The target was an anti-sigma factor antagonist from Pseudomonadota, possibly a single domain of the full protein. Proteins of this family help control transcription by binding the anti-sigma factors that hold sigma factors inactive.

Target sequence: MTHAEVNLDRGYAVVALQGEIDLYSSPQARELILGCLEEGRPTLVDLSAVSYIDSSGVASLVEGLQKARAGGLAFALVGVSEAAMKVLQLARLDTVFDVYSGIDACPAV

The binder was a 70-residue minibinder that met the target with two helices.

Starting binder sequence: SDEDKKFIEEVVERLRRIKKVFWDLLYEIAESRGISDEEVEEILEEQRILVGEAFRRAIRKYREMKRERQ

The site on the target combined an oily surface with charged edges. Its helices supplied Ser55, Ser56, Val58, Ala59, Val62, Leu65, Leu90 and Ala91, with Glu63 and Arg69 alongside; nearby loops added Glu20, Asp22, Leu23, Tyr24, Tyr52, Asp54, Arg92, Leu93 and Val96. Everything below, structures and outcomes alike, was computed by a structure prediction model, and no experiment has tested it. Each candidate was compared with the reference, the best design up to that point, which at first was the starting binder.

The first candidate carried p.Arg33Ser, late in the binder's first helix, and p.Val51Arg, in its second. Arg33 had only grazed target Thr95, and Val51 had only grazed target Ser55. It was this pair that was being evaluated, and the resulting binder was predicted to be a far looser binder of the target than the reference, which was kept. The model did not place the variant confidently, so there were no new contacts to read. A long, charged side chain may have been hard to fit at position 51, but the pair was not separated.

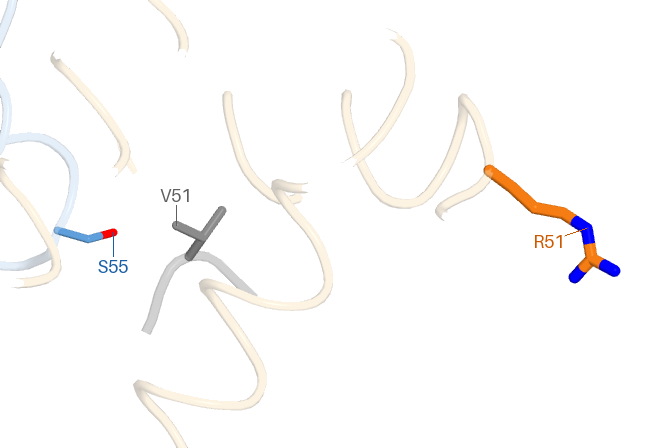
The p.Val51Arg edit laid onto the earlier design's pose, with the old side chain in gray, the new one in orange and target Ser55 in blue. In every panel, a dashed line is a polar contact in that particular model; some don't hold up in repeat predictions, and the text doesn't count them.

The next candidate combined p.Ile29Gln, in the first helix, with p.Gln47His, in the second. Ile29 had lightly touched target Arg92 and Val96, and Gln47 had lightly touched target Ala91. The predicted affinity of the double variant, set against the reference, came out ahead, and it became the new reference. His47 now hydrogen-bonded to the backbone of target Ala91 and packed against that residue, while Gln29 touched no more than Ile29 had. Binder Val11 also gained contact with target Leu23. The histidine contacts may have helped, though the edits were made together.

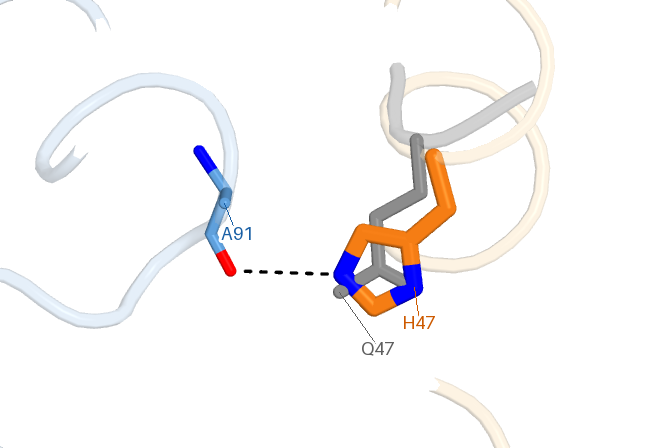
The p.Gln47His edit beside target Ala91.

Two first-helix residues changed in the following candidate: p.Ile18Met and p.Val21Lys. Ile18 had nestled against target Ser55, Ser56 and Ala59, and Val21 against target Ala59, Val62 and Glu63. When both edits were introduced, the modelled complex with the target was much weaker, and the reference stood. No reliable pose emerged. Lysine would bring charge to a largely nonpolar patch, a plausible cost, but the share owed to methionine is unknown.

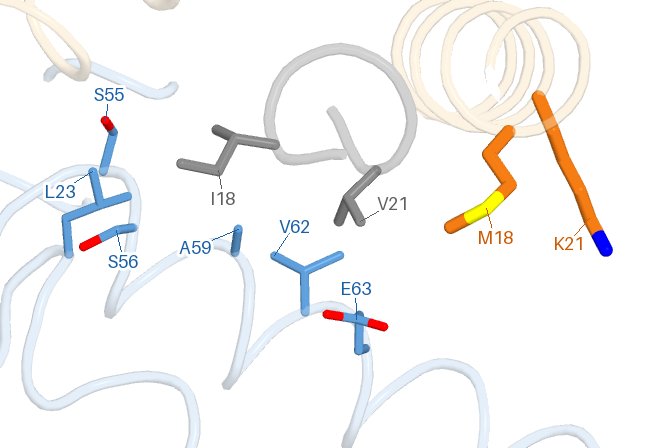
The p.Ile18Met and p.Val21Lys edits laid onto the earlier design's pose, near target Leu23, Ser55, Ser56, Ala59, Val62 and Glu63.

A single edit came next, p.Arg14Leu, in the first helix. Arg14 had used its side chain to hydrogen-bond to the backbone of target Leu23, and had also packed on that leucine. It was p.Arg14Leu alone that was being evaluated, and the resulting binder was predicted to be far looser than the reference, which did not change. The model gave no dependable placement. Leucine cannot make a side-chain hydrogen bond, which probably accounts for part of the loss.

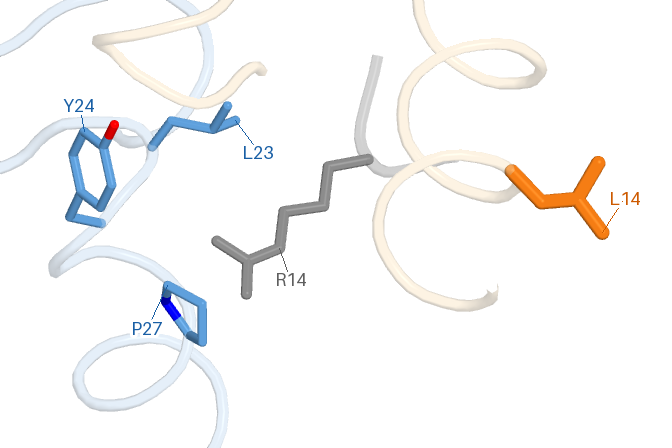
The p.Arg14Leu edit laid onto the earlier design's pose, near target Leu23, Tyr24 and Pro27.

The next pair was p.Leu25Phe, in the first helix, and p.Leu50Glu, in the second. Leu25 had packed against target Val62 and Leu93. Leu50 had rested its side chain on target Leu90 and Ala91, while its backbone hydrogen-bonded to target Ser55. The predicted affinity of this variant, set against the reference, came out far behind, so the reference remained. Its pose was too uncertain to interpret. Glutamate's charge would suit the nonpolar Leu90 and Ala91 poorly, but this pair could not show which edit did the harm.

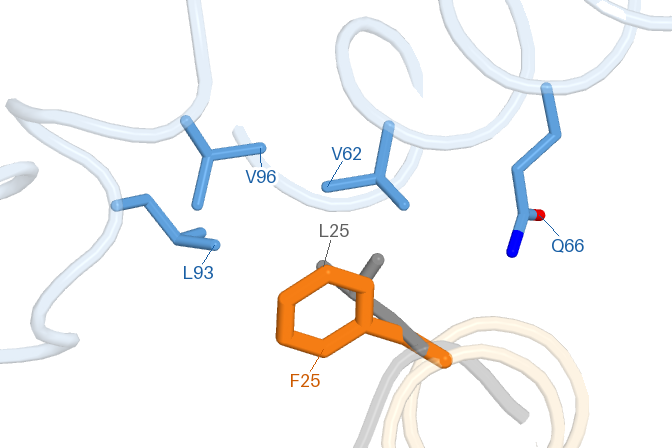
The p.Leu25Phe edit near target Val62, Gln66, Leu93 and Val96.

Positions 14 and 18 of the first helix were then edited together, as p.Arg14Ile and p.Ile18Thr. Arg14 held its hydrogen bond to the backbone of target Leu23, and Ile18 its packing on target Ser55, Ser56 and Ala59. When the two edits were introduced, the complex was predicted to be much weaker, and the reference was retained. Again there was no trustworthy pose. Isoleucine, like leucine, cannot replace arginine's hydrogen bond; any added cost from the smaller, more polar threonine could not be isolated.

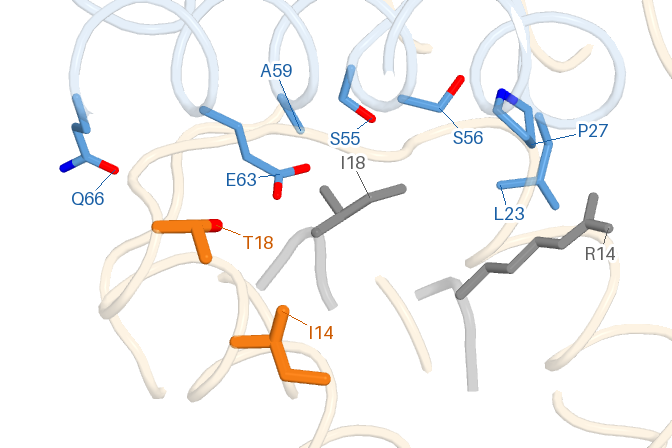
The p.Ile18Thr and p.Arg14Ile edits laid onto the earlier design's pose, near target Leu23, Pro27, Ser55, Ser56, Ala59, Glu63 and Gln66.

The next candidate carried p.Val11Leu, in the first helix, and p.Ala58Ser, in the second. Both original residues had packed on target Leu23, and the backbone of Ala58 had hydrogen-bonded to target Tyr24. It was this combination that was being evaluated, and the resulting binder was predicted to be a far looser one than the reference, which stayed in place. Leu11 still met Leu23, and Ser58 kept the backbone hydrogen bond but lost the packing on Leu23. Binder Arg57 also lost its packing on target Asp22. These modest changes do not fully explain so large a drop.

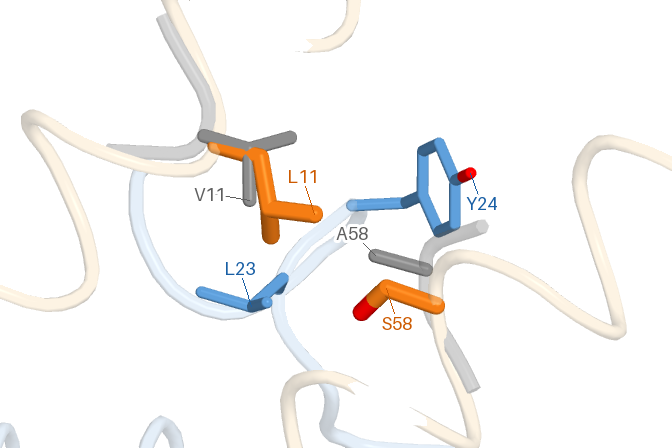
The p.Ala58Ser and p.Val11Leu edits near target Leu23 and Tyr24.

Next came p.Val21Leu with p.Glu28Ala, both in the first helix. Val21 had packed on target Ala59, Val62 and Glu63, and Glu28 had formed a salt bridge with target Arg69. The predicted affinity of the double variant, set against the reference, came out about even, and the reference was not replaced. Leu21 kept Ala59 and Val62 but not Glu63, and Ala28 made no steady contact. Binder Arg17 lost a salt bridge with target Glu63, while binder Leu15 gained target Leu23 and binder Ala54 gained target Asp54. Gains and losses may have balanced, but the pair does not show each edit's effect.

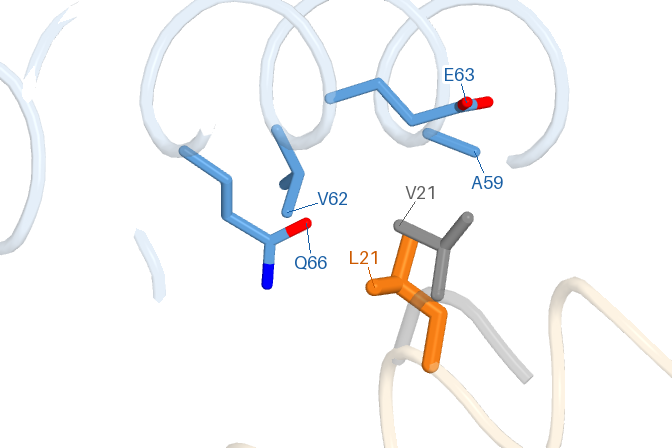
The p.Val21Leu edit near target Ala59, Val62, Glu63 and Gln66.

Position 14 was edited again, as p.Arg14Phe, together with p.Leu50Asp in the second helix. At stake were Arg14's hydrogen bond to the backbone of target Leu23 and Leu50's packing on target Leu90 and Ala91. When these edits were introduced, the modelled complex was much weaker, and the reference held. No confident placement was produced. Phenylalanine lacks arginine's hydrogen-bonding side chain and aspartate puts charge beside nonpolar residues, so either could have contributed.

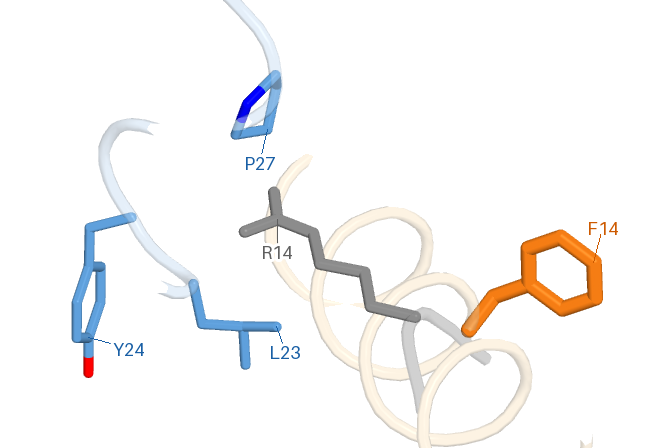
The p.Arg14Phe edit laid onto the earlier design's pose, near target Leu23, Tyr24 and Pro27.

The following candidate tested p.Leu50Glu on its own, replacing the side chain that lay against target Leu90 and Ala91. It was this one edit that was being evaluated, and the resulting binder was predicted to be far looser than the reference, which was unchanged. The variant had no confident pose to examine. The likely reason is the negative charge in nonpolar surroundings. Glutamate here was enough for a large predicted loss, so the earlier pairing with p.Leu25Phe says little about phenylalanine at 25.

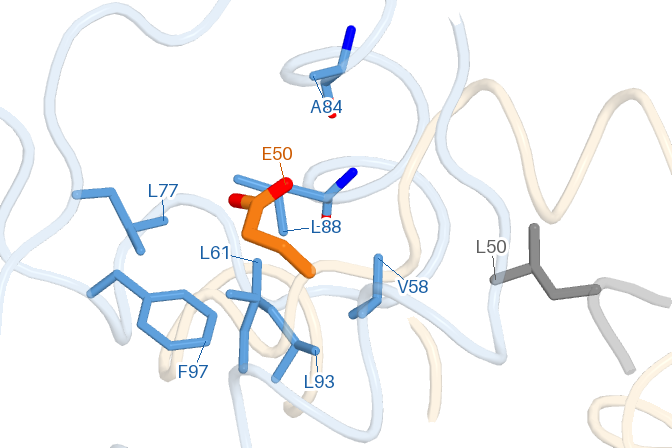
The p.Leu50Glu edit laid onto the earlier design's pose, with target Val58, Leu61, Leu77, Ala84, Leu88, Leu93 and Phe97.

The same position then received a nonpolar but bulkier residue, p.Leu50Phe, facing the same target Leu90 and Ala91. The predicted affinity of this variant, set against the reference, came out far behind, and the reference stayed. The pose was again unreliable. Since phenylalanine is nonpolar, polarity cannot be the cause here; its larger ring may simply not have fitted.

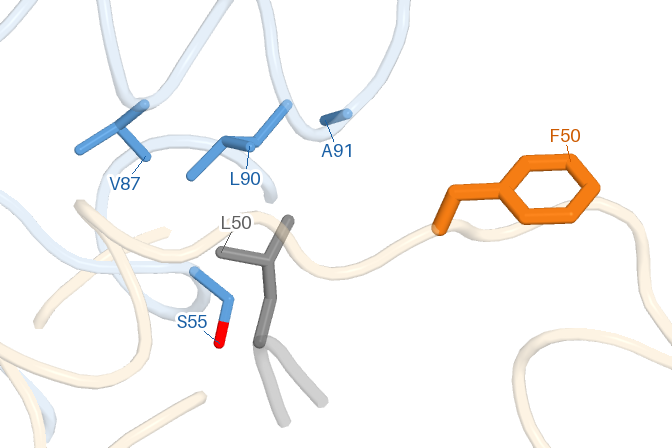
The p.Leu50Phe edit laid onto the earlier design's pose, near target Ser55, Val87, Leu90 and Ala91.

Two more peripheral residues were changed next: p.Gln29Leu, in the first helix, and p.Arg56Glu, in the second. Gln29 had lightly touched target Arg92 and Val96; Arg56 had no steady contact with the target. When both were introduced, the complex was predicted to be much weaker, and the reference was kept. With no confident pose and so little contact beforehand, the interface offers no clear explanation.

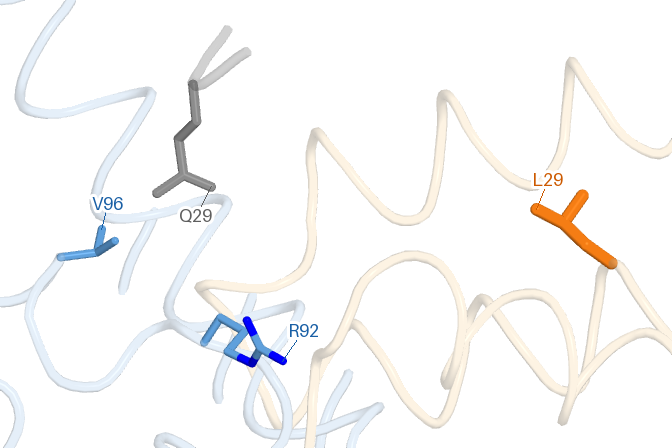
The p.Gln29Leu edit laid onto the earlier design's pose, near target Arg92 and Val96.

The next candidate returned to the first helix with p.Arg14Ser and p.Ile18Phe. Arg14 had its hydrogen bond to the backbone of target Leu23, and Ile18 its contacts with target Ser55, Ser56 and Ala59. It was this pair that was being evaluated, and the resulting binder was predicted to be far looser than the reference, which remained. Ser14 only brushed target Leu23 and Ser56, whereas Phe18 packed on target Ser55, Val58 and Ala59. Binder Phe7 lost target Tyr24, Val11 lost Leu23 and Val21 lost Glu63; binder Glu46 gained Leu90 and Ala54 gained Asp54. Serine is probably too short to replace arginine's reach, though phenylalanine's share is unresolved.

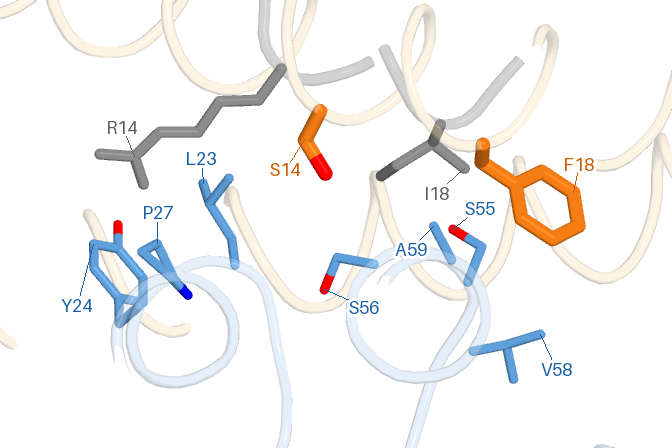
The p.Ile18Phe and p.Arg14Ser edits near target Leu23, Tyr24, Pro27, Ser55, Ser56, Val58 and Ala59.

A lone edit in the second helix followed, p.Val51Asn, where valine had only grazed target Ser55. The predicted affinity of this variant, set against the reference, came out far behind, so the reference did not move. The model offered no confident pose. Asparagine is close to valine in size but polar, which may matter, yet so slight a contact does not explain so large a loss.

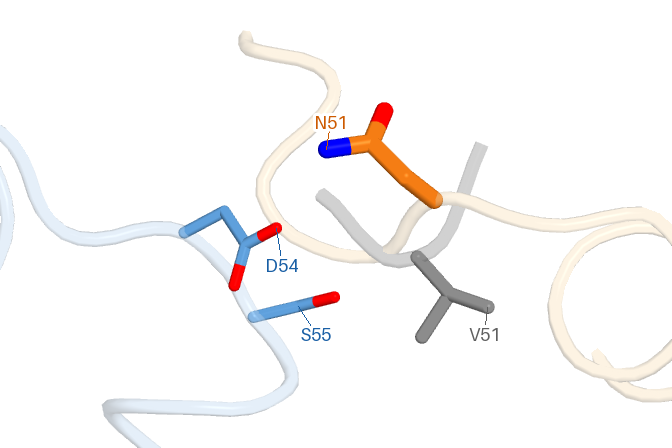
The p.Val51Asn edit near target Asp54 and Ser55.

Next, p.Arg57Ile removed a charge from the second helix. Arg57 had formed salt bridges with target Glu20 and Asp22 and packed on target Asp22 and Tyr52. When p.Arg57Ile was introduced, the modelled complex was much weaker, and the reference was retained. No clear pose resulted. Isoleucine has no charge to offer two acidic residues, which is the probable reason.

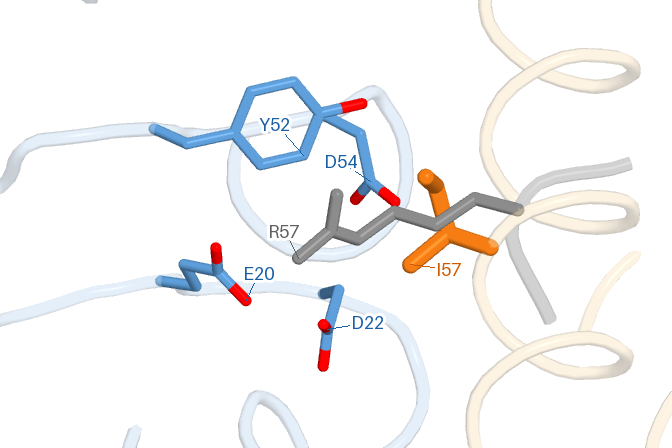
The p.Arg57Ile edit near target Glu20, Asp22, Tyr52 and Asp54.

The following pair was p.Phe22Leu, in the first helix, and p.Leu50Tyr, in the second. Phe22 had packed on target Ser55, Val58 and Ala59, and Leu50 on target Leu90 and Ala91. It was this double variant that was being evaluated, and the resulting binder was predicted to be far looser than the reference, which stood. The pose was not confident. Tyrosine, like phenylalanine, may be too large at position 50, but the pair leaves leucine at 22 unjudged.

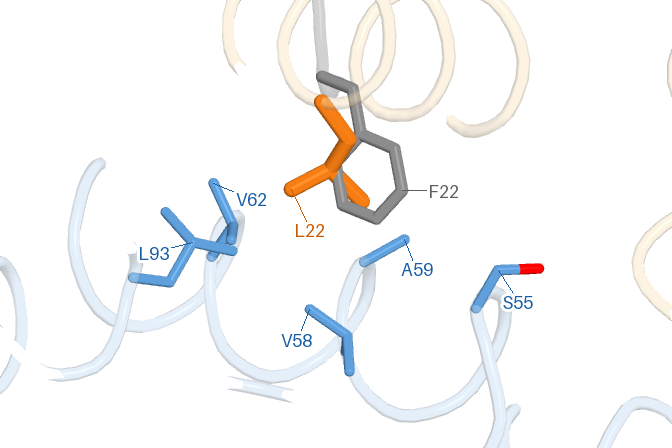
The p.Phe22Leu edit near target Ser55, Val58, Ala59, Val62 and Leu93.

Then p.Phe22Leu appeared with a different partner, p.Ser32Glu, also in the first helix. Phe22 still packed on target Ser55, Val58 and Ala59, and Ser32 had no steady target contact. The predicted affinity of this variant, set against the reference, came out ahead, and it became the new reference. Leu22 touched only Ala59, and Glu32 touched nothing steadily. Elsewhere, binder Gln29 gained target Val96, Arg33 a hydrogen bond to Thr95, and Ala54 contact with Asp54, while binder Glu42 lost a salt bridge with Arg92. The gains around the edits may have outweighed the losses, but the contacts do not settle which edit helped.

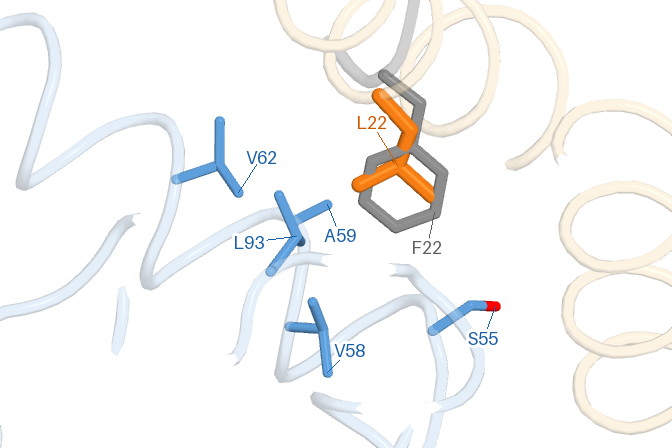
The p.Phe22Leu edit near target Ser55, Val58, Ala59, Val62 and Leu93.

On that background, p.Leu25Phe was made alone in the first helix, where Leu25 had packed on target Val62 and Leu93. When p.Leu25Phe was introduced, the complex with the target was predicted to be tighter, and this candidate became the reference. Phe25 packed on target Val62, Leu65, Gln66, Leu93 and Val96, and the backbone of binder Val51 gained a hydrogen bond to target Ser55. In exchange, binder Gln29 lost Val96, Glu46 its salt bridge with Arg92, and Leu50 its contact with Leu90. The larger aromatic side chain probably helped by covering more of the nonpolar surface.

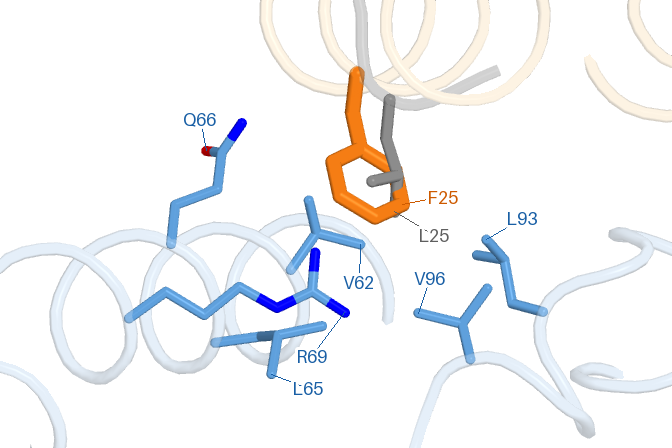
The p.Leu25Phe edit near target Val62, Leu65, Gln66, Arg69, Leu93 and Val96.

That candidate was the best overall, with a confident predicted interface and a far higher predicted affinity than the starting binder. It carried p.Phe22Leu, p.Leu25Phe, p.Ile29Gln, p.Ser32Glu and p.Gln47His.

Final binder sequence: SDEDKKFIEEVVERLRRIKKVLWDFLYEQAEERGISDEEVEEILEEHRILVGEAFRRAIRKYREMKRERQ

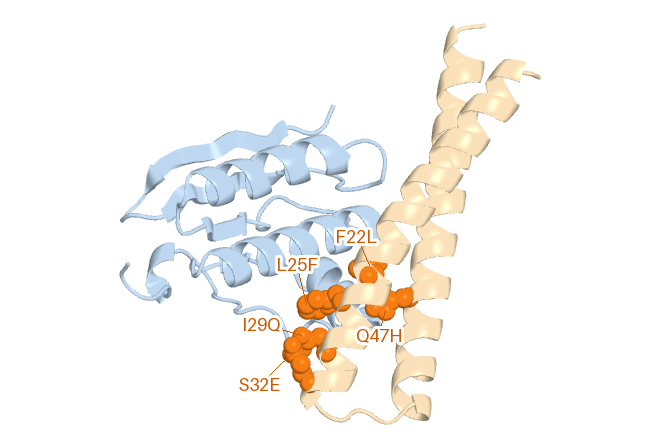
The whole final complex, with the target in pale blue, the binder in pale orange and the side chains that differ from the start as orange spheres.

Taken together, the predictions favored a binder that matched each part of this target with a different chemistry. Along the first helix, nonpolar side chains at 18, 21 and 25 covered the surface around target Ser55, Ala59, Val62 and Leu93. Phenylalanine was favored at 25, and leucine was tolerated at 22. Valine and leucine both seemed workable at 21; lysine there, and every replacement tried at 18, came with large predicted losses, but always alongside another edit.

Position 14 favored arginine, which reached the backbone of target Leu23. Leucine alone cost a great deal, and isoleucine, phenylalanine and serine fared no better in pairs. Position 57 favored a positive charge facing target Glu20 and Asp22, and Lys61, never edited, made salt bridges with the same two residues.

Position 50 favored leucine beside target Ala91: acidic and aromatic replacements alike were predicted to be costly. Valine was favored at 51, though its contacts explain this poorly. Histidine at 47 looked promising beside Ala91, but it arrived with another edit. The predictions therefore advise against placing charge or excess bulk at position 50, or giving up the arginines at 14 and 57.